# A nanobody against a secondary thiamine-phosphate synthase enzyme

A proline, set between a glycine and an arginine, marks the loop where this nanobody is modelled to meet its target, a secondary thiamine-phosphate synthase enzyme. All structures and binding outcomes here come from computation, not measurement.

Target sequence: MHYEFTVSTKSSEELIDITNNVEEVVQKSDTREGVCIVYIPHATAGIILNESADPNIKRDFLSALDRVIPRHAGYLHDRIDNNAHAHIKSAIVGSSVTIPLSDGHLGLGTWQAVMLCEFDGPRSRRRVVIKIIPASA

Starting nanobody: QVQLQESGGGLVQAGGSLRLSCAASGISIRDFDLAWYRQTPGKQRERIAIITDTGVTNYVDSVKGRFTISRDDAKNTMYLQMNSLIPEDTAVYYCNLDYDDYRRDLDFWGRGTQVTVSS

The two are predicted to dock like this:
């Protein structure tokens, strides 16, 4: 089963908790058991499963990633679109997550949220693709 | 047929100002993210300014405070106000319409306009 939605981003870099958007898709699918794949079809955005409840985790994630992959550190791609750090960050965090479905819900741990990572914002439409594979299909 | 037409480029003295315009035809800009790119000889294009369909803006550090992107959806036109110009701003400037960074058939480019800043 295939579903899509878009997310607006407002900063050059940010983490957006999209857990509720994904849960709504799971509810619409009427799937109780299976697998939910969340895919980000963008070269400068990514997706992670981590804590959203403490906003300091989001700040620490972005600042730590920027210390390891700073903007404008002599990247050759910066001569093309001036955003090489965003491509590298996206590749490192990854473009998809796979989440078990249990009892009609995402099988997330207590402190896990599904978060879109924007590395090259702002953007009006960051596309999120969801594939749901029922266990008994 | 979608077309983007830049205007307002040319030769200007350092410290001067220019206003670039990009008029769109064959499509409404209303639902698009709008951007200005520039390309210097021997280098690749860089995005220097972006404005979303709701008016959120961002700039690269080298132009922040000097350049202002704007949109006039009723006139189907976007603008780049360029103040306090320096020789390093010499480049070909391109306007861009991008819907969602996914649909390549909804990503449109102008042909470019030359800006030359003399010392």
């Amino acid at each position: 089963m295939h579903y899509e939605f878009t997310v607006s981003t407002k900063s050059s870099e940010e983490l957006i908790d999209i857990t509720n958007n994904v849960e709504e898709v799971v509810q619409k699918s009427d799937t109780r058991e299976g697998v939910c794949i969340v895919y980000i079809p963008h070269a400068t955005a990514g997706i992670i499963l981590n804590e959203s409840a403490d906003p300091n985790i989001k700040r620490d994630f972005l600042s730590a990633l920027d210390r390891v992959i700073p903007r404008h550190a002599g990247y050759l791609h910066d001569r093309i679109d001036n955003n090489a750090h965003a491509h590298i960050k996206s590749a490192i965090v990854g473009s998809s997550v796979t989440i078990p479905l249990s009892d009609g819900h995402l099988g997330l741990g207590t402190w896990q949220a599904v978060m879109l990572c924007e590395f090259d914002g702002p953007r009006s439409r960051r596309r999120v693709v969801i594939k749901i594979i029922p266990a008994s299909a | 047929q979608v077309q983007l037409q830049e205007s307002g480029g040319g030769l200007v003295q350092a410290g001067g100002s220019l206003r670039l315009s990009c008029a769109a035809s064959g499509i409404s800009i209303r639902d698009f993210d709008l951007a200005w790119y520039r390309q210097t000889p021997g280098k690749q294009r860089e995005r220097i300014a972006i404005i979303t369909d709701t008016g959120v803006t961002n700039y690269v550090d080298s132009v922040k405070g000097r350049f202002t992107i704007s949109r006039d959806d009723a006139k189907n036109t976007m603008y780049l106000q360029m103040n306090s110009l320096i020789p390093e701003d010499t480049a070909v400037y391109y306007c861009n319409l991008d819907y969602d960074d996914y649909r390549r058939d909804l990503d449109f480019w102008g042909r470019g306009t030359q800006v030359t800043v003399s010392s």

Numbering is sequential along each chain, not by an antibody scheme. The nanobody's CDR1 and CDR2 face the target loop running through Pro122, Arg123, Ser124 and Arg125. CDR3 reaches target Pro41 and Arg127, while the framework lies near Arg79, Asn82 and Asp120. All mutations are in the nanobody, and each variant is built on and compared with the incumbent, the best design so far.

## D53T

D53T, in CDR2, is favored by the calculation. Asp53 forms a salt bridge with target Arg125 and hydrogen bonds with Ser124. Threonine gives up the bridge but keeps the hydrogen bonds and nestles against Ser124, while binder Tyr99 gains a backbone hydrogen bond to Arg125. Fit seems to matter more than charge here. This variant becomes the incumbent.

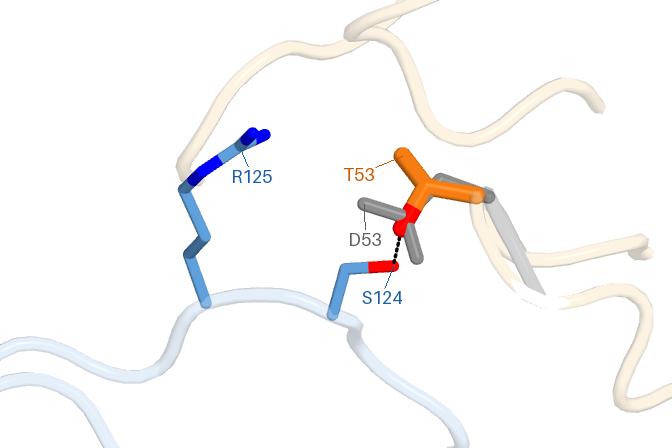
D53T beside target Ser124 and Arg125, with the old side chain gray, the new one orange and target residues blue. These views use one predicted model apiece and draw its polar contacts as dashes; some don't hold up in repeat predictions, and the text doesn't count them.

## D33P/I50S/T53M

Predicted binding is much weaker with D33P/I50S/T53M, and the model cannot place the nanobody reliably. In the incumbent, CDR1 Asp33 and CDR2 Thr53 hydrogen-bond to target Ser124, and CDR2 Ile50 rests on Pro122. Both polar side chains and some hydrophobic surface disappear together, so no single cause can be assigned.

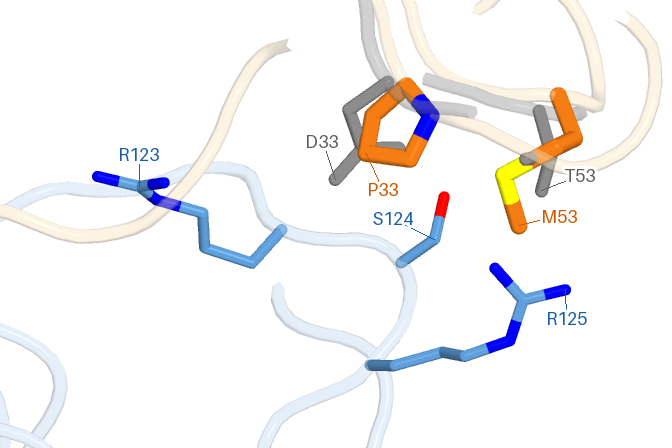
T53M and D33P near target Arg123, Ser124 and Arg125, overlaid on the earlier pose.

## D31Q/N58V/D100N

The calculation disfavors D31Q/N58V/D100N. Gln31 in CDR1 keeps the backbone hydrogen bond to target Arg125, and Val58 in CDR2 still meets Pro122. In CDR3, neutral Asn100 loses the aspartate's salt bridge to Arg127, a plausible but unisolated cause.

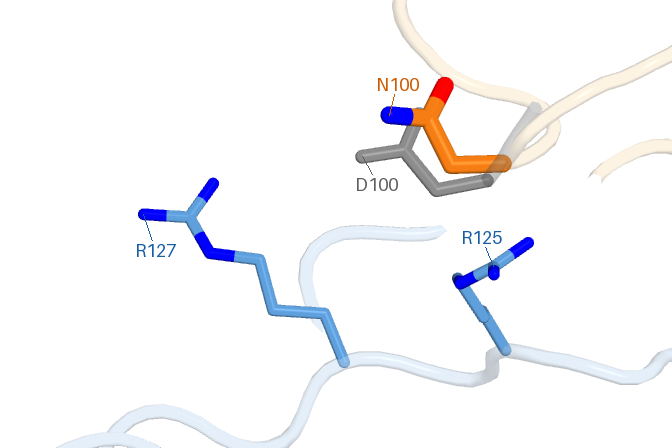
D100N with target Arg125 and Arg127.

## D31I

D31I is much less likely to bind, by the model. Its backbone hydrogen bond to target Arg125 survives, but binder Tyr99 loses its own, and Asp100 parts from Arg125 and Arg127. An acid may suit these basic surroundings better than a hydrocarbon, though the local contacts do not explain the disturbance in CDR3.

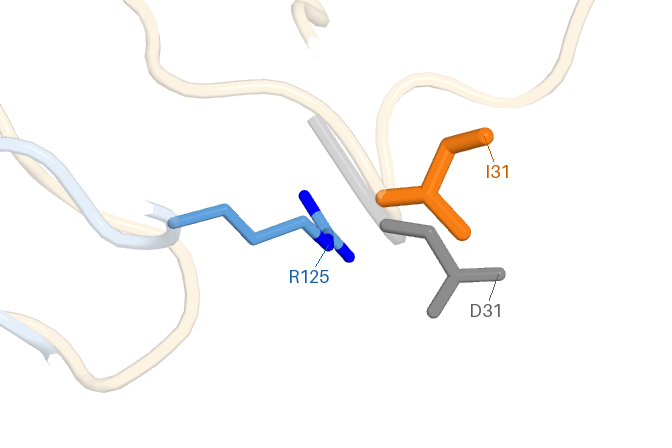
D31I next to target Arg125.

## V56W/Y99E

V56W/Y99E is strongly disfavored by the calculation. Trp56 in CDR2 touches target Lys10 and Pro122, as valine does. Glu99 in CDR3 trades the tyrosine's packing and backbone hydrogen bond with Arg125 for a salt bridge. The new charge pair does not rescue the variant, though the bulky tryptophan may share the blame.

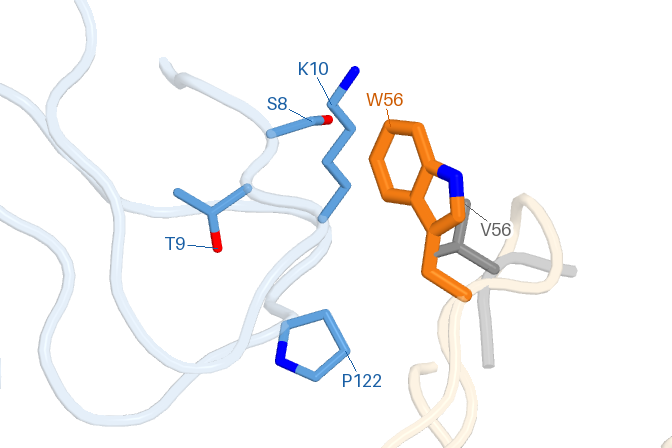
V56W among target Ser8, Thr9, Lys10 and Pro122.

## D33V/D100K

With D33V/D100K, predicted binding is far weaker and no dependable complex emerges. Valine cannot make Asp33's side-chain hydrogen bonds to target Ser124, and lysine puts a positive charge where Asp100 pairs with Arg127. Either could be costly.

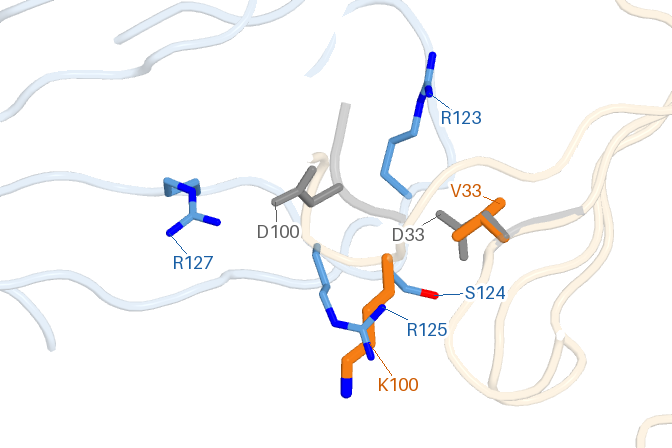
D33V and D100K near target Arg123, Ser124, Arg125 and Arg127, overlaid on the earlier pose.

## R103Y

The model rates R103Y, in CDR3, much less likely to bind. Arg103 has no persistent target contact, and tyrosine only grazes Arg125. Meanwhile binder Tyr99 loses its hold on Arg125, and framework Glu46 no longer lies against Asn82. The ring seems to unsettle the interface without finding a surface of its own.

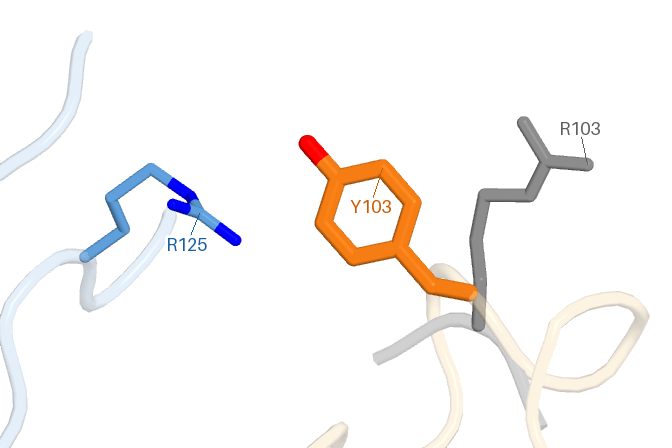
R103Y near target Arg125.

## T53A/Y99N/Y102W

Predicted binding is weaker for T53A/Y99N/Y102W. Ala53 loses the hydrogen bonds to target Ser124, and Asn99 lets go of Arg125. Trp102 in CDR3, although larger, only brushes Pro41 and Arg127, where tyrosine sits snugly. Contact thins at every mutated position.

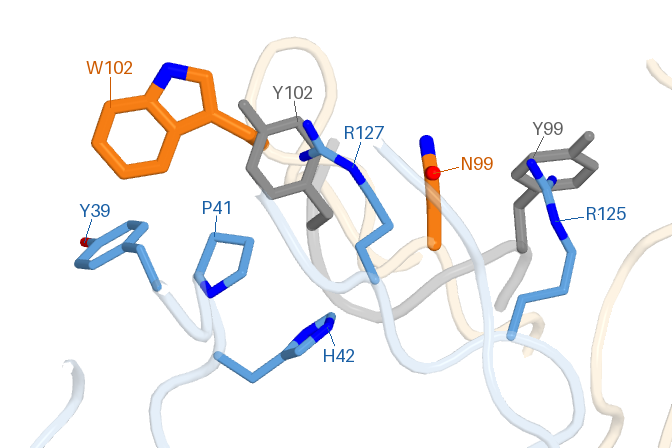
Y102W and Y99N with target Tyr39, Pro41, His42, Arg125 and Arg127.

## D31S/T53S/Y102M

D31S/T53S/Y102M is disfavored by the calculation. Ser31 retains the backbone bond to target Arg125, and Met102 covers Pro41, His42 and Arg127. Ser53 still hydrogen-bonds to Ser124 but loses threonine's backbone bond and packing. The missing methyl group may matter, although the other mutations confound that reading.

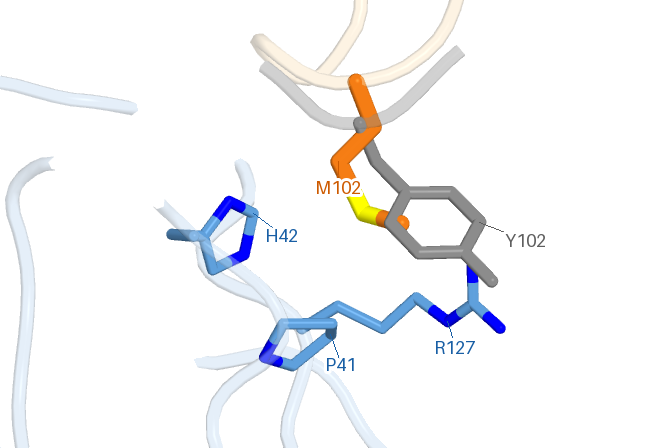
Y102M against target Pro41, His42 and Arg127.

## D33E/T52S

By the model, D33E/T52S is far less likely to bind, and its placement is uncertain. Glutamate lengthens the acid that reaches target Ser124, while serine trims CDR2 Thr52, which lies against Pro122 and Arg123. Both mutations are conservative, suggesting that exact shape matters for at least one position.

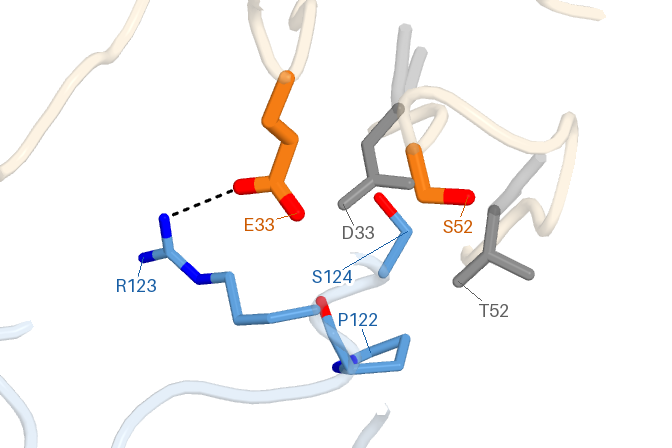
D33E and T52S beside target Pro122, Arg123 and Ser124.

## T53F/Y99D/D100Y

The calculation strongly disfavors T53F/Y99D/D100Y and finds no trustworthy binding arrangement. The mutations remove the hydroxyl beside target Ser124, the ring on Arg125 and the acid paired with Arg127. Their separate costs are unknown.

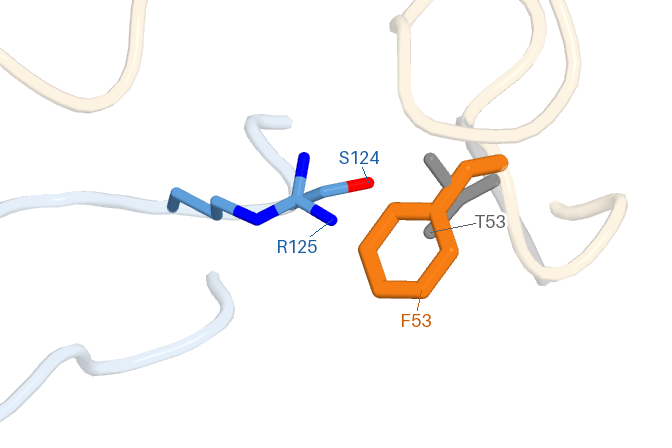
T53F near target Ser124 and Arg125, overlaid on the earlier pose.

## T54N/Y102G/R103Y

Predicted binding is stronger with T54N/Y102G/R103Y, and the nanobody shifts on the target. In CDR2, Asn54 hydrogen-bonds to target Ser8, where threonine has no lasting contact. Gly102 largely vacates Pro41 and Arg127, and Tyr103 takes over that surface, extending to Val129. Binder Asp101 gains a salt bridge and backbone hydrogen bond with Arg127, while framework Arg47 loses its bridge to Asp120.

Since R103Y alone is strongly disfavored, its effect depends on context. Glycine plausibly supplies the room and flexibility the ring needs, though Asn54 may also contribute. All three mutations carry forward.

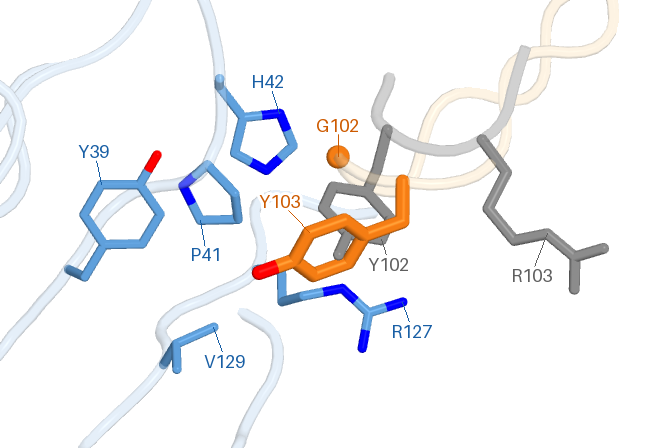
R103Y and Y102G with target Tyr39, Pro41, His42, Arg127 and Val129.

## I50W/N58E/Y99M

I50W/N58E/Y99M makes binding much less likely in the model. Trp50 and Glu58 both maintain contact with target Pro122, but Met99 scarcely reaches Arg125. Losing the flat ring against the arginine is one possible cause, and added bulk around the proline is another.

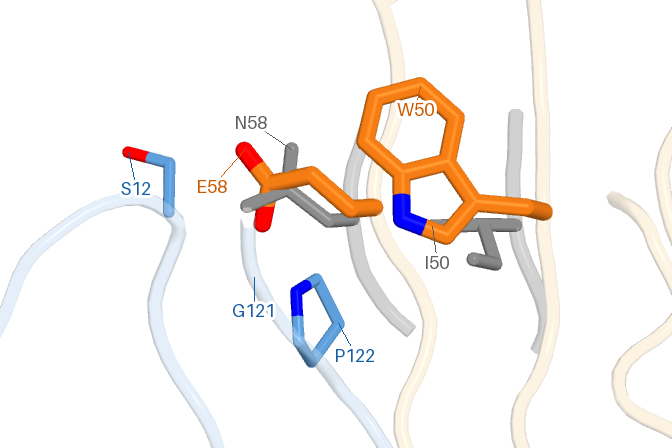
N58E and I50W around target Ser12, Gly121 and Pro122.

## I50P/N58D

The calculation favors I50P/N58D. Both CDR2 positions stay against target Pro122, and Asp58 adds a hydrogen bond to the backbone of Ser12. In the framework, Gln44 gains contact with target Asp78, Arg45 bonds through its backbone to Asn82, and Arg47 hydrogen-bonds to the backbone of Asp120. Compact side chains may let this face settle closer, though neither mutation is tested alone. This is the new incumbent.

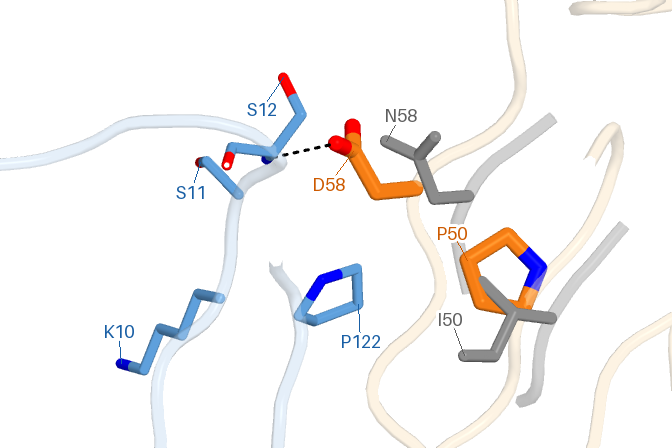
N58D and I50P with target Lys10, Ser11, Ser12 and Pro122.

## D100A

Predicted binding is much weaker with D100A. Asp100 by now only skims target His42, Arg123 and Arg125, yet with alanine both binder Asp31 and Tyr99 lose their contacts with Arg125. The aspartate may shape CDR3 or offset nearby positive charge, roles that direct contacts would not reveal.

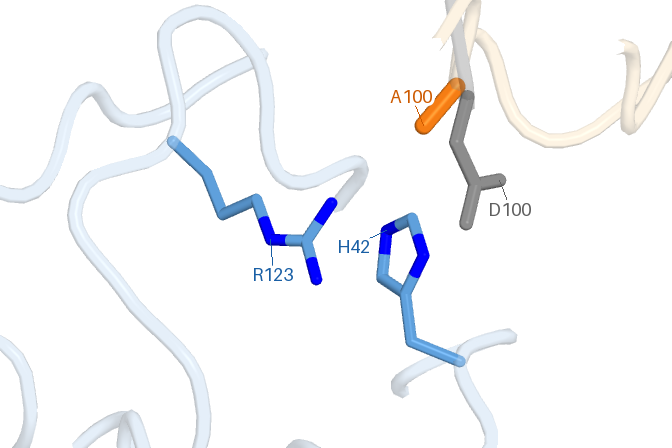
D100A near target His42 and Arg123.

## T52M/T57F/G102V

T52M/T57F/G102V is heavily disfavored by the calculation, with no reliable docking. Every side chain grows: at 52 against target Pro122 and Arg123, at 57 in CDR2 near Lys10, and at 102 beside Pro41. Crowding or lost loop flexibility could be responsible.

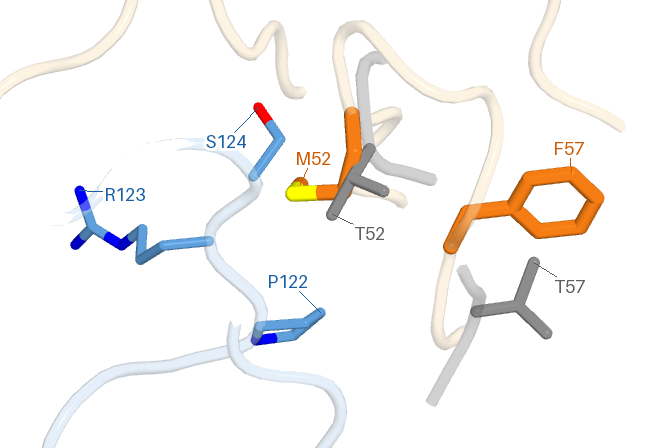
T52M and T57F near target Pro122, Arg123 and Ser124.

## D58H/G102N

D58H/G102N is far less likely to bind, by the model, and the pose moves. His58 touches target Ser12 and Pro122 but loses the hydrogen bond. Asn102 gives up even glycine's light contact with Pro41 and His42. Binder Tyr99 and Asp101 leave Arg125, and a new salt bridge from Asp100 to target Arg126 apparently does not compensate.

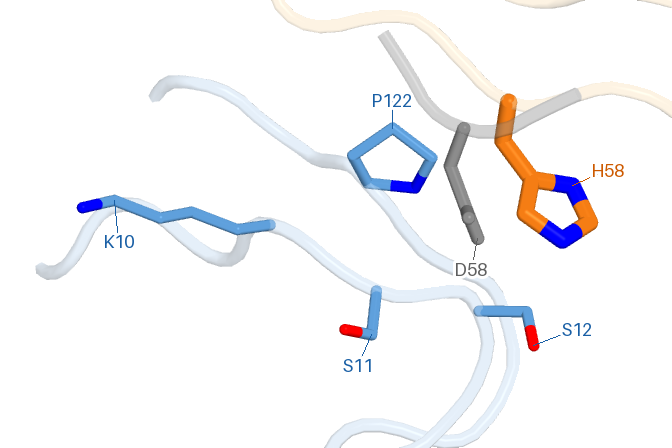
D58H beside target Lys10, Ser11, Ser12 and Pro122.

## D100Y/G102N

For D100Y/G102N, predicted binding is far weaker and the complex cannot be modelled with confidence. Near target Pro41 and His42, CDR3 loses both an acid and its glycine. The result agrees with the cost of D100A, without isolating either mutation.

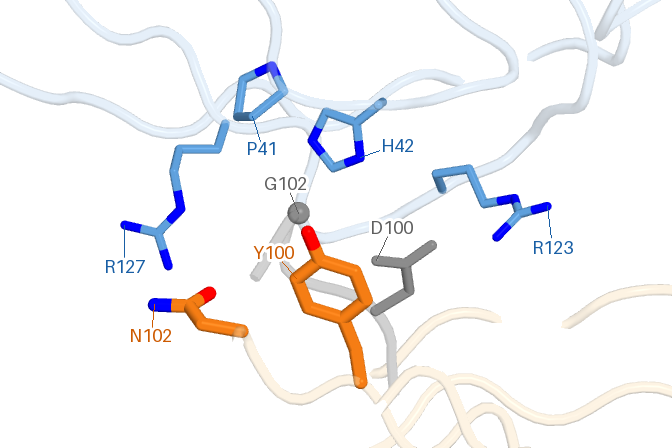
D100Y and G102N near target Pro41, His42, Arg123 and Arg127, overlaid on the earlier pose.

## The resulting design

The best design carries I50P/D53T/T54N/N58D/Y102G/R103Y. Its predicted binding is far stronger than that of the starting nanobody, and its interface is modelled with confidence.

Final nanobody: QVQLQESGGGLVQAGGSLRLSCAASGISIRDFDLAWYRQTPGKQRERIAPITTNGVTDYVDSVKGRFTISRDDAKNTMYLQMNSLIPEDTAVYYCNLDYDDGYRDLDFWGRGTQVTVSS

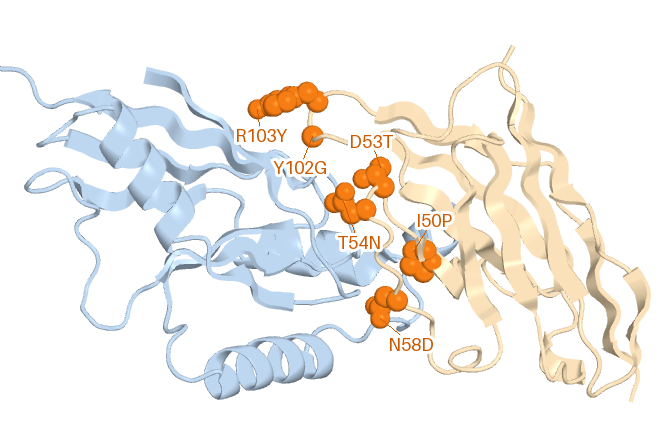
The final complex, with the target pale blue, the nanobody pale orange and side chains that differ from the start as orange spheres.

## What this target wants

The predictions favor compact residues around target Pro122: binder Pro50, Thr52, Val56 and Asp58, the last also bonding to Ser12. They favor short polar side chains at Ser124, namely Asp33 and Thr53, with Asn54 reaching Ser8. Framework Gln44, Arg45 and Arg47 extend the interface to target Arg79, Asn82 and Asp120.

Along the target's arginines, the model prefers a mix of acids and rings. Binder Asp98 pairs with Arg123 and Asp101 with Arg127, Tyr99 lies on Arg125, and Tyr103 covers Pro41 and Arg127 when accompanied by Gly102. Asp31 and Asp100 are worth keeping despite their modest side-chain contacts, since a nonpolar replacement at either is strongly disfavored.

The calculations argue against bulky CDR2 residues and against replacing Asp33, Tyr99 or Gly102, although that evidence comes from combined mutations. They also caution against adding salt bridges at the expense of close fit.